Nanobody edits at the helical face of ribosomal protein uS15

An arginine projects from a helix of the target, small ribosomal subunit protein uS15, into a cluster of aromatic and polar side chains on the starting nanobody. Around it lie leucines, isoleucines and more arginines. All structures and binding effects described here are inferred by computation, and none has been observed experimentally.

Target sequence: MAITQERKNQLINEFKTHESDTGSPEVQIAILTDSINNLNEHLRTHKKDHHSRRGLLKMVGKRRNLLTYLRNKDVTRYRELINKLGLRR

Starting nanobody: QVQLQESGGGLVQAGGSLRLSCAVSGIKPSIEAEYWYRQAPGKQRELVAIIVLKTLKFYADSAKGRFTISRDNTKNTVYLQMDNLKPEDTAVYYCNAFRFDGDYWGQGTQVTVSS

That arginine is the target's Arg64. Residues are numbered sequentially along each chain, without an antibody numbering scheme. Every edit is in the nanobody, and each variant is built on, and compared with, the best design so far.

What do Lys54Ser in CDR2 and Phe100Tyr in CDR3 do together?

Prediction: The variant outperforms the start in silico, and both edits are carried forward. Position 54 has no steady target contact before or after. Tyr100 keeps the phenylalanine's packing on the target's Ile82, Leu85 and Gly86 and adds a backbone hydrogen bond to Tyr78. The binder's Leu56 also gains contact with the target's Leu56. Neither edit can be credited alone.

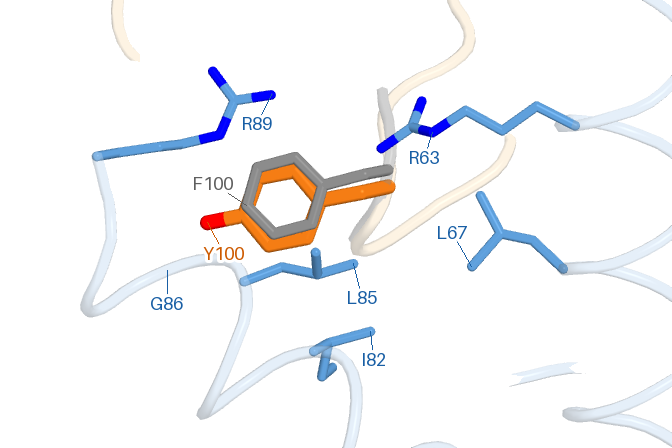
Phe100Tyr near the target's Ile82, Leu85 and Gly86, with the old side chain gray, the new one orange and target residues blue. Only one of the repeated predictions is pictured each time, with dashes for its possible hydrogen bonds; some don't hold up in repeat predictions, and the text doesn't count them.

What about Leu56Ile in CDR2?

Prediction: This edit is predicted to improve binding and joins the best design so far. Isoleucine packs on the target's Leu43 and Leu56, as leucine did, and the binder's Phe58 now reaches that Leu56 too. Branching closer to the backbone may help the loop settle against this hydrophobic patch.

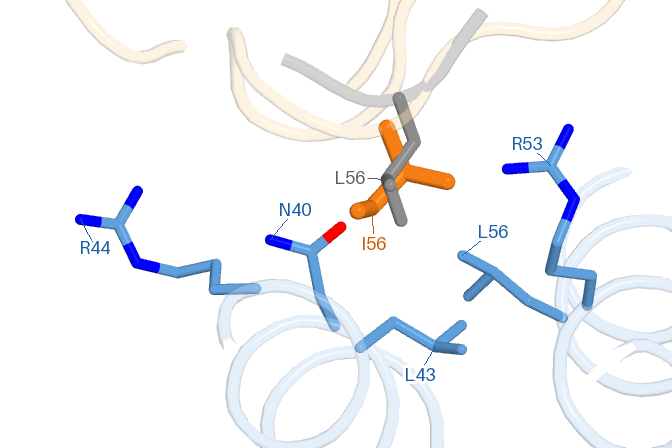
Leu56Ile beside the target's Leu43 and Leu56.

How does Lys57Glu in CDR2 fare?

Prediction: The charge reversal is predicted to be neutral and is not kept. Both residues make a backbone hydrogen bond to the target's Arg53, which probably explains why the side chain matters little.

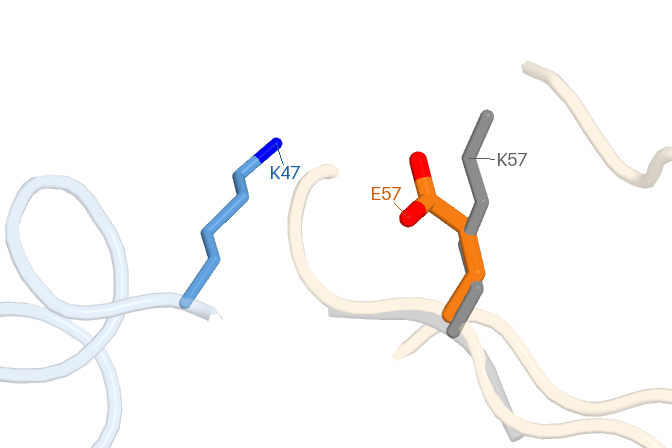
Lys57Glu with the target's Lys47.

What happens with Tyr100Phe and Asp103Glu, both in CDR3?

Prediction: The pair scores far below the best design so far. Phe100 retains the backbone hydrogen bond to the target's Tyr78 and contact with Ile82 and Gly86, but loses Leu85 and Arg89. Glu103 preserves the salt bridge to Arg64, which also gains a hydrogen bond from the binder's Tyr37. The longer acid may fit less comfortably, though the two edits are not separated.

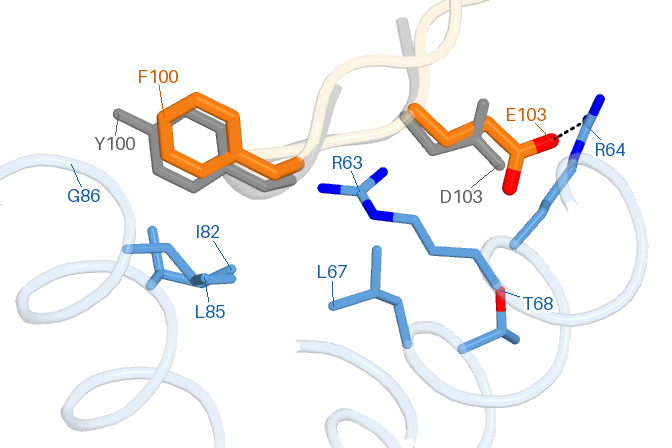
Tyr100Phe and Asp103Glu with the target's Arg64, Ile82, Leu85 and Gly86.

What follows from Leu53Val and Phe58Tyr in CDR2?

Prediction: Together they are predicted to be strongly deleterious. The shorter Val53 still touches the target's Asn40 but misses Asn37. Tyr58 hydrogen bonds to the backbone of the target's Arg53 and stays on Leu57, but no longer packs on Arg53 or Leu56. The binder's Thr55 also loses its hydrogen bond to Asn40, and Ile56 its contact with Leu43, suggesting that the whole loop sits less well.

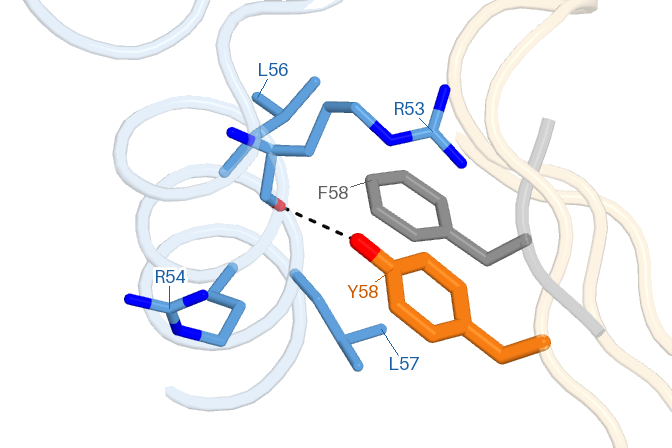
Phe58Tyr beside the target's Arg53, Leu56 and Leu57.

What is the effect of Tyr35Arg in CDR1 with Asp101Glu in CDR3?

Prediction: This variant underperforms badly in silico. Tyr35 lay against the target's Arg64, whereas Arg35 finds no steady partner, perhaps because like charges repel. Asp101 only grazed the target's Tyr78 and Ile82, and Glu101 makes a backbone hydrogen bond to Arg71. The nanobody shifts, gaining contacts through CDR3 while giving up others, including its Asn96 hydrogen bond to Arg64 and Val52 packing on Val60.

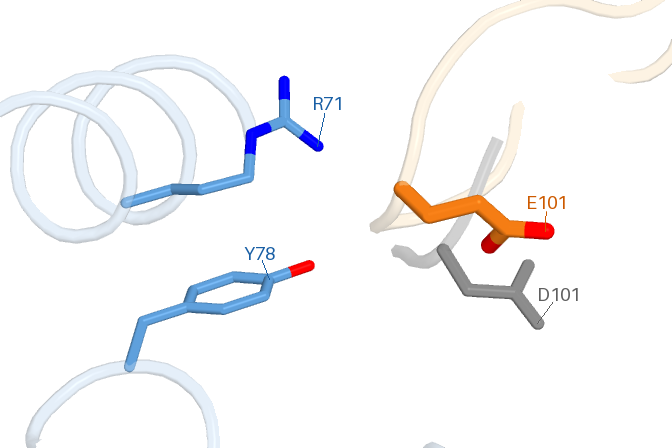
Asp101Glu near the target's Arg71 and Tyr78, with the old binder laid onto the new pose.

And Val52Ser in CDR2?

Prediction: It is predicted to be very harmful. Val52 rests on the target's Leu56 and Val60, and with serine the nanobody cannot be placed with confidence. There are no reliable new contacts to compare, but a small polar side chain would plausibly cover these hydrophobic residues poorly.

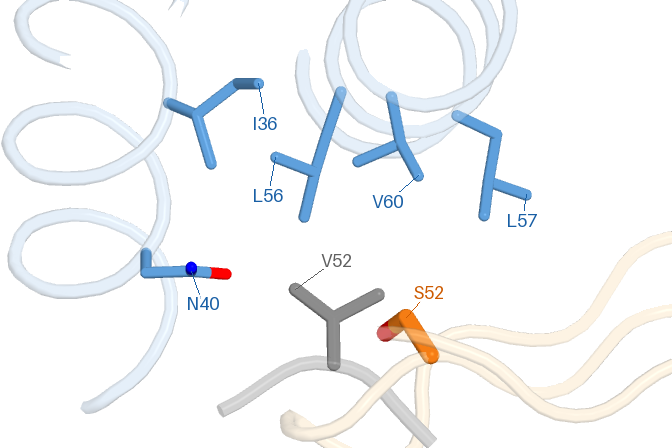
Val52Ser with the target's Leu56, Leu57 and Val60.

How do Glu32Asp and Tyr35Phe in CDR1 compare?

Prediction: They are predicted to impair binding severely. Glu32 forms salt bridges with the target's Arg63 and Arg89, while the shorter aspartate reaches only Arg63. Without the hydroxyl, Phe35 merely brushes Arg64, and the binder's Val52 loses the target's Val60. Either seemingly conservative edit could be responsible.

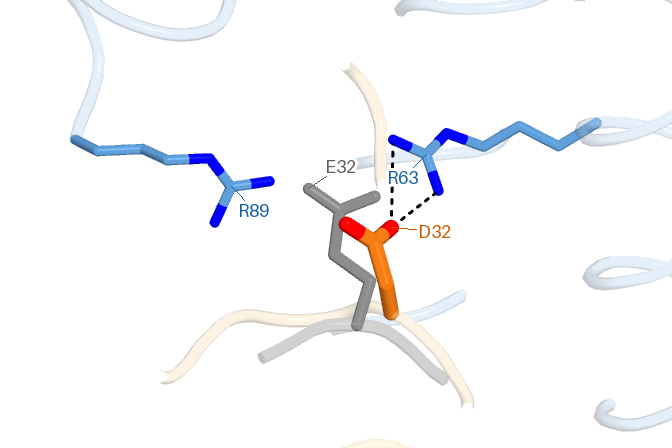
Glu32Asp beside the target's Arg63 and Arg89.

What comes of Leu53Met with Phe58Val in CDR2?

Prediction: The result scores far below the best design so far. Met53 keeps the target's Asn40 but not Asn37. Val58 touches only the target's Leu57, where the ring also covered Arg53 and Leu56. The binder's Ile50 picks up Leu57, while Tyr100 loses Leu85. Reduced coverage is a likely cause, although neither edit is tested alone.

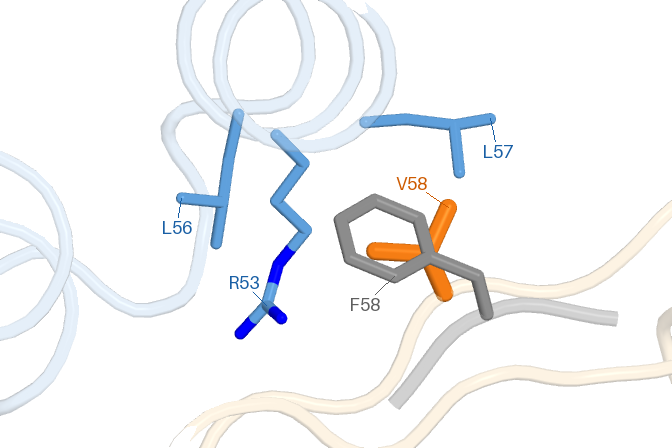
Phe58Val beside the target's Arg53, Leu56 and Leu57.

What does Tyr100Asn do in CDR3?

Prediction: It is predicted to be harmless, with no clear gain, so tyrosine stays. Asparagine gives up packing on the target's Ile82, Leu85, Gly86 and Arg89, keeps the backbone hydrogen bond to Tyr78 and adds a hydrogen bond to Arg63. The new polar contact may make up for the ring, so an aromatic residue appears optional here.

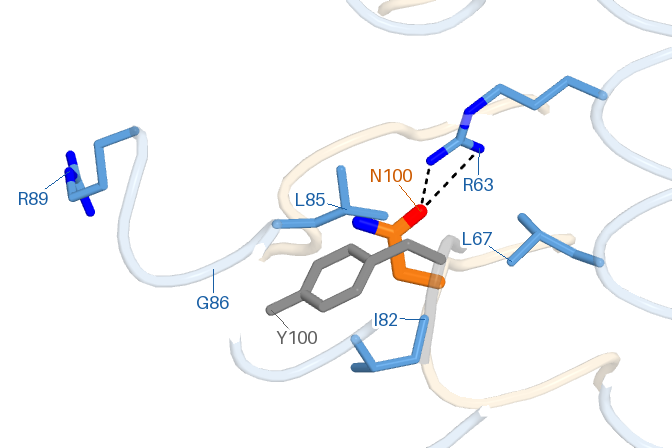
Tyr100Asn among the target's Arg63, Ile82, Leu85 and Arg89.

What about Ala33Tyr in CDR1?

Prediction: The variant scores about level with the best design so far and is not adopted. Alanine scarcely reaches the target's Val60, while tyrosine packs on both Ile36 and Val60. There seems to be room for a ring, but the contacts do not explain why filling it brings no benefit.

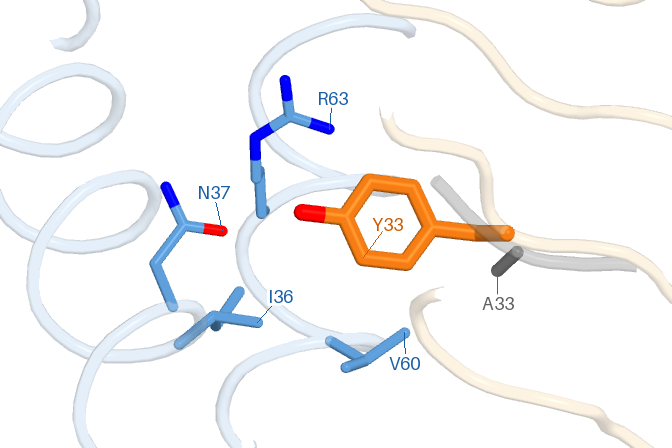
Ala33Tyr near the target's Ile36 and Val60.

How does Asp101Ile in CDR3 fare?

Prediction: This edit is predicted to be deleterious. Both side chains only skim the target's Tyr78 and Ile82, so the contacts offer no explanation. Aspartate may suit the loop's shape or the positively charged surroundings better.

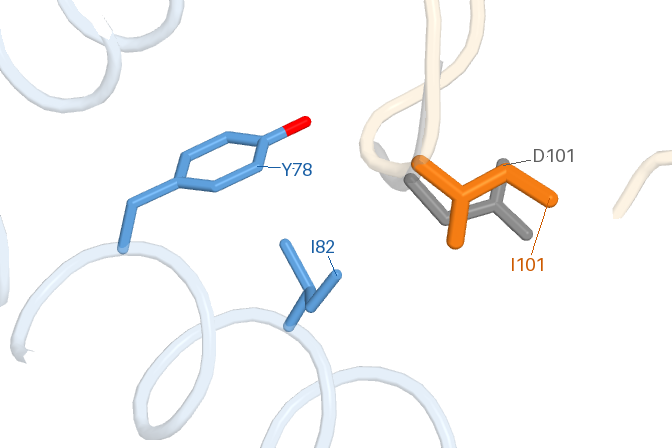
Asp101Ile beside the target's Tyr78 and Ile82.

What happens with Glu32Asn in CDR1 and Asp103Asn in CDR3?

Prediction: The pair underperforms by a wide margin in silico, and no reliable binding arrangement emerges. Glu32 paired with the target's Arg63 and Arg89, and Asp103 with Arg64. Uncharged amides cannot form salt bridges, which probably matters on this arginine-rich face, though each edit's share is unknown.

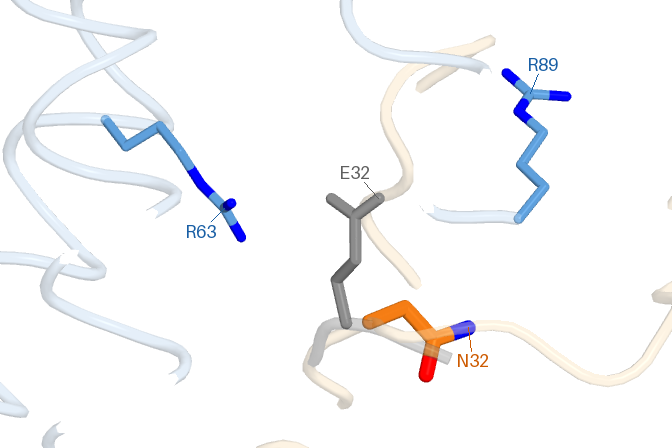
Glu32Asn with the target's Arg63 and Arg89.

What is the effect of Gly102Glu in CDR3?

Prediction: It is predicted to impair binding greatly. Glycine hardly touches the target's Tyr78, and glutamate gains a salt bridge to Arg71, so the contacts alone do not account for the loss. The loop may need a backbone conformation that glycine adopts more easily.

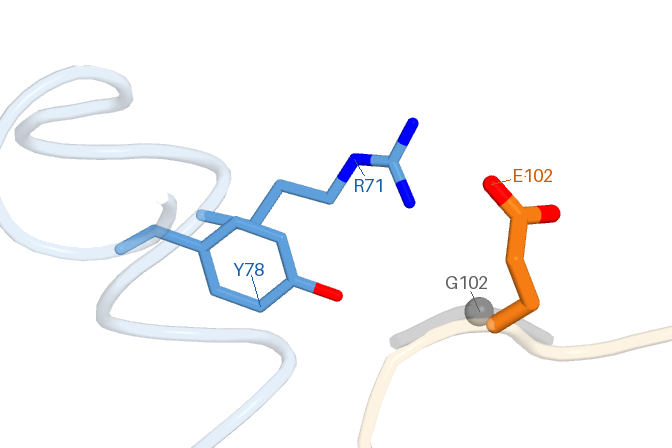
Gly102Glu near the target's Arg71 and Tyr78.

And Glu32Val in CDR1?

Prediction: This variant scores below the best design so far. Valine loses the salt bridges to the target's Arg63 and Arg89, leaving only a glancing contact with Arg63. Because the edit is made alone, it supports the inference that glutamate's charge and reach are useful here.

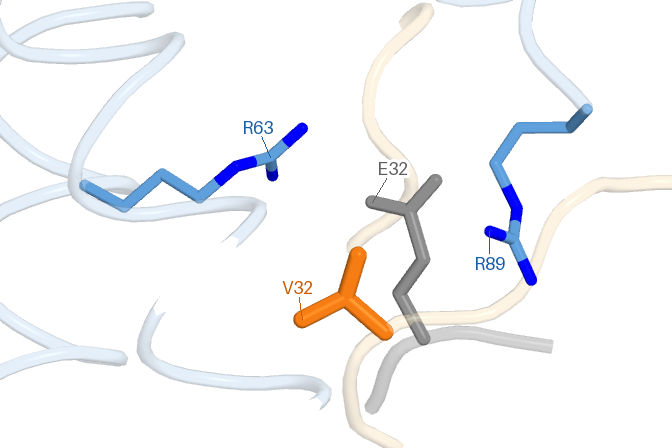
Glu32Val beside the target's Arg63 and Arg89.

What do Ile56Ala in CDR2 and Phe98Trp in CDR3 do together?

Prediction: They are predicted to be highly harmful. Isoleucine packed on the target's Leu43 and Leu56, whereas alanine just brushes Arg53 and Leu56. Trp98 lies on the target's Arg64 and Leu67, as phenylalanine did. The binder's Val52 loses Val60, and Tyr100 loses Leu85 and Gly86. An underfilled patch, an oversized ring or both may be at fault.

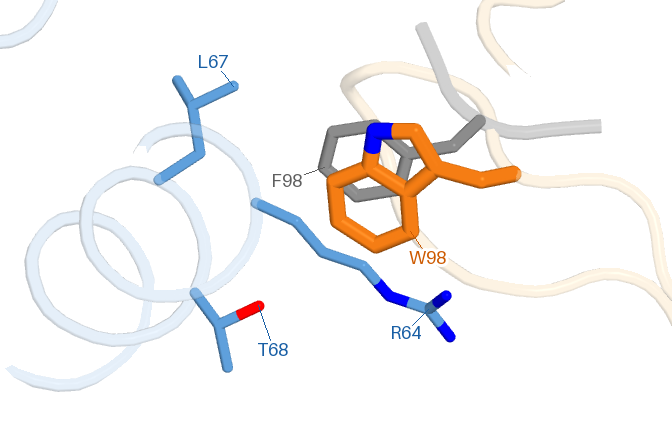
Phe98Trp beside the target's Arg64, Leu67 and Thr68.

What follows from Val52Ala and Ile56Thr in CDR2?

Prediction: The combination is predicted to be strongly deleterious. Ala52 leaves the target's Leu56 and Val60 and hardly reaches Leu57. Thr56 contacts the target's Arg53, Leu56 and Leu57 but loses Leu43. The binder's Phe58 comes off Arg53 and Leu56, while CDR3 trades Leu85 for contacts with Leu87, Arg88 and Arg71. As with Val52Ser, losing hydrophobic bulk in CDR2 seems costly.

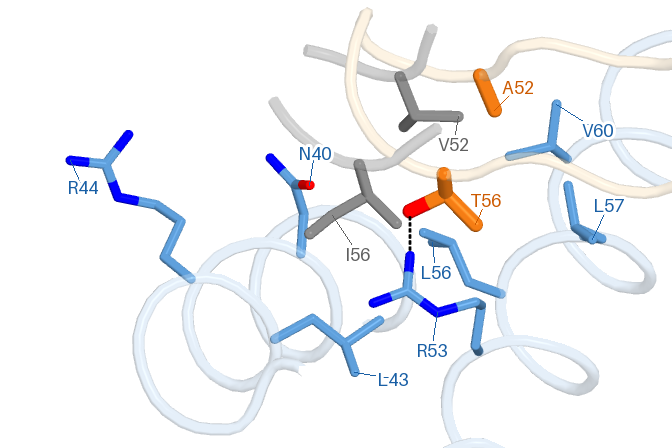
Ile56Thr and Val52Ala with the target's Leu43, Leu56, Leu57 and Val60.

The overall best design carries Lys54Ser, Leu56Ile and Phe100Tyr. It scores far above the start, and its predicted interface is moderately confident.

Final nanobody: QVQLQESGGGLVQAGGSLRLSCAVSGIKPSIEAEYWYRQAPGKQRELVAIIVLSTIKFYADSAKGRFTISRDNTKNTVYLQMDNLKPEDTAVYYCNAFRYDGDYWGQGTQVTVSS

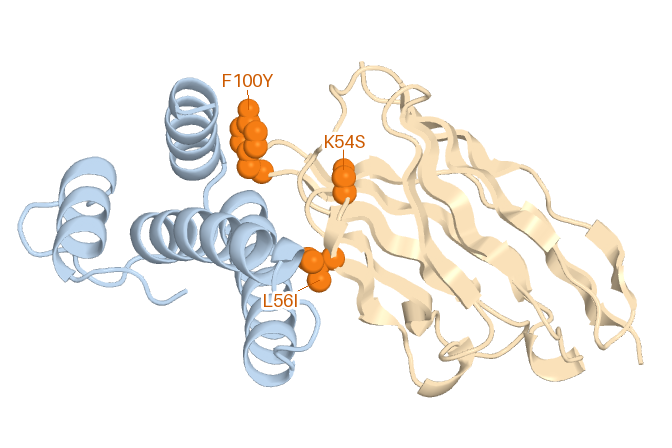
The final complex, with the target pale blue, the binder pale orange and side chains that differ from the start shown as orange spheres.

What does this target want from a binder?

The predictions favor hydrophobic CDR2 side chains over the target's Leu43, Leu56, Leu57 and Val60. Single edits support valine at binder position 52 and isoleucine at 56. Paired edits point, less directly, to phenylalanine at 58 and to leucine at 53, beside the binder's Thr55 hydrogen bond to the target's Asn40.

For the target's arginines, the predictions favor glutamate at binder position 32, long enough to reach both Arg63 and Arg89. They also favor keeping the binder's Tyr35, Asn96, Phe98 and Asp103 around Arg64, although none was changed alone. Position 100 accepts either tyrosine's packing or asparagine's hydrogen bonding, while 33 tolerates a ring and 57 either charge.

The changes to avoid, on these predictions, are shrinking the hydrophobic residues of CDR2, removing the acids at binder positions 32 and 101 (and possibly 103), and replacing Gly102 with glutamate. An added contact, even a salt bridge to one of this target's arginines, does not by itself mean better predicted binding.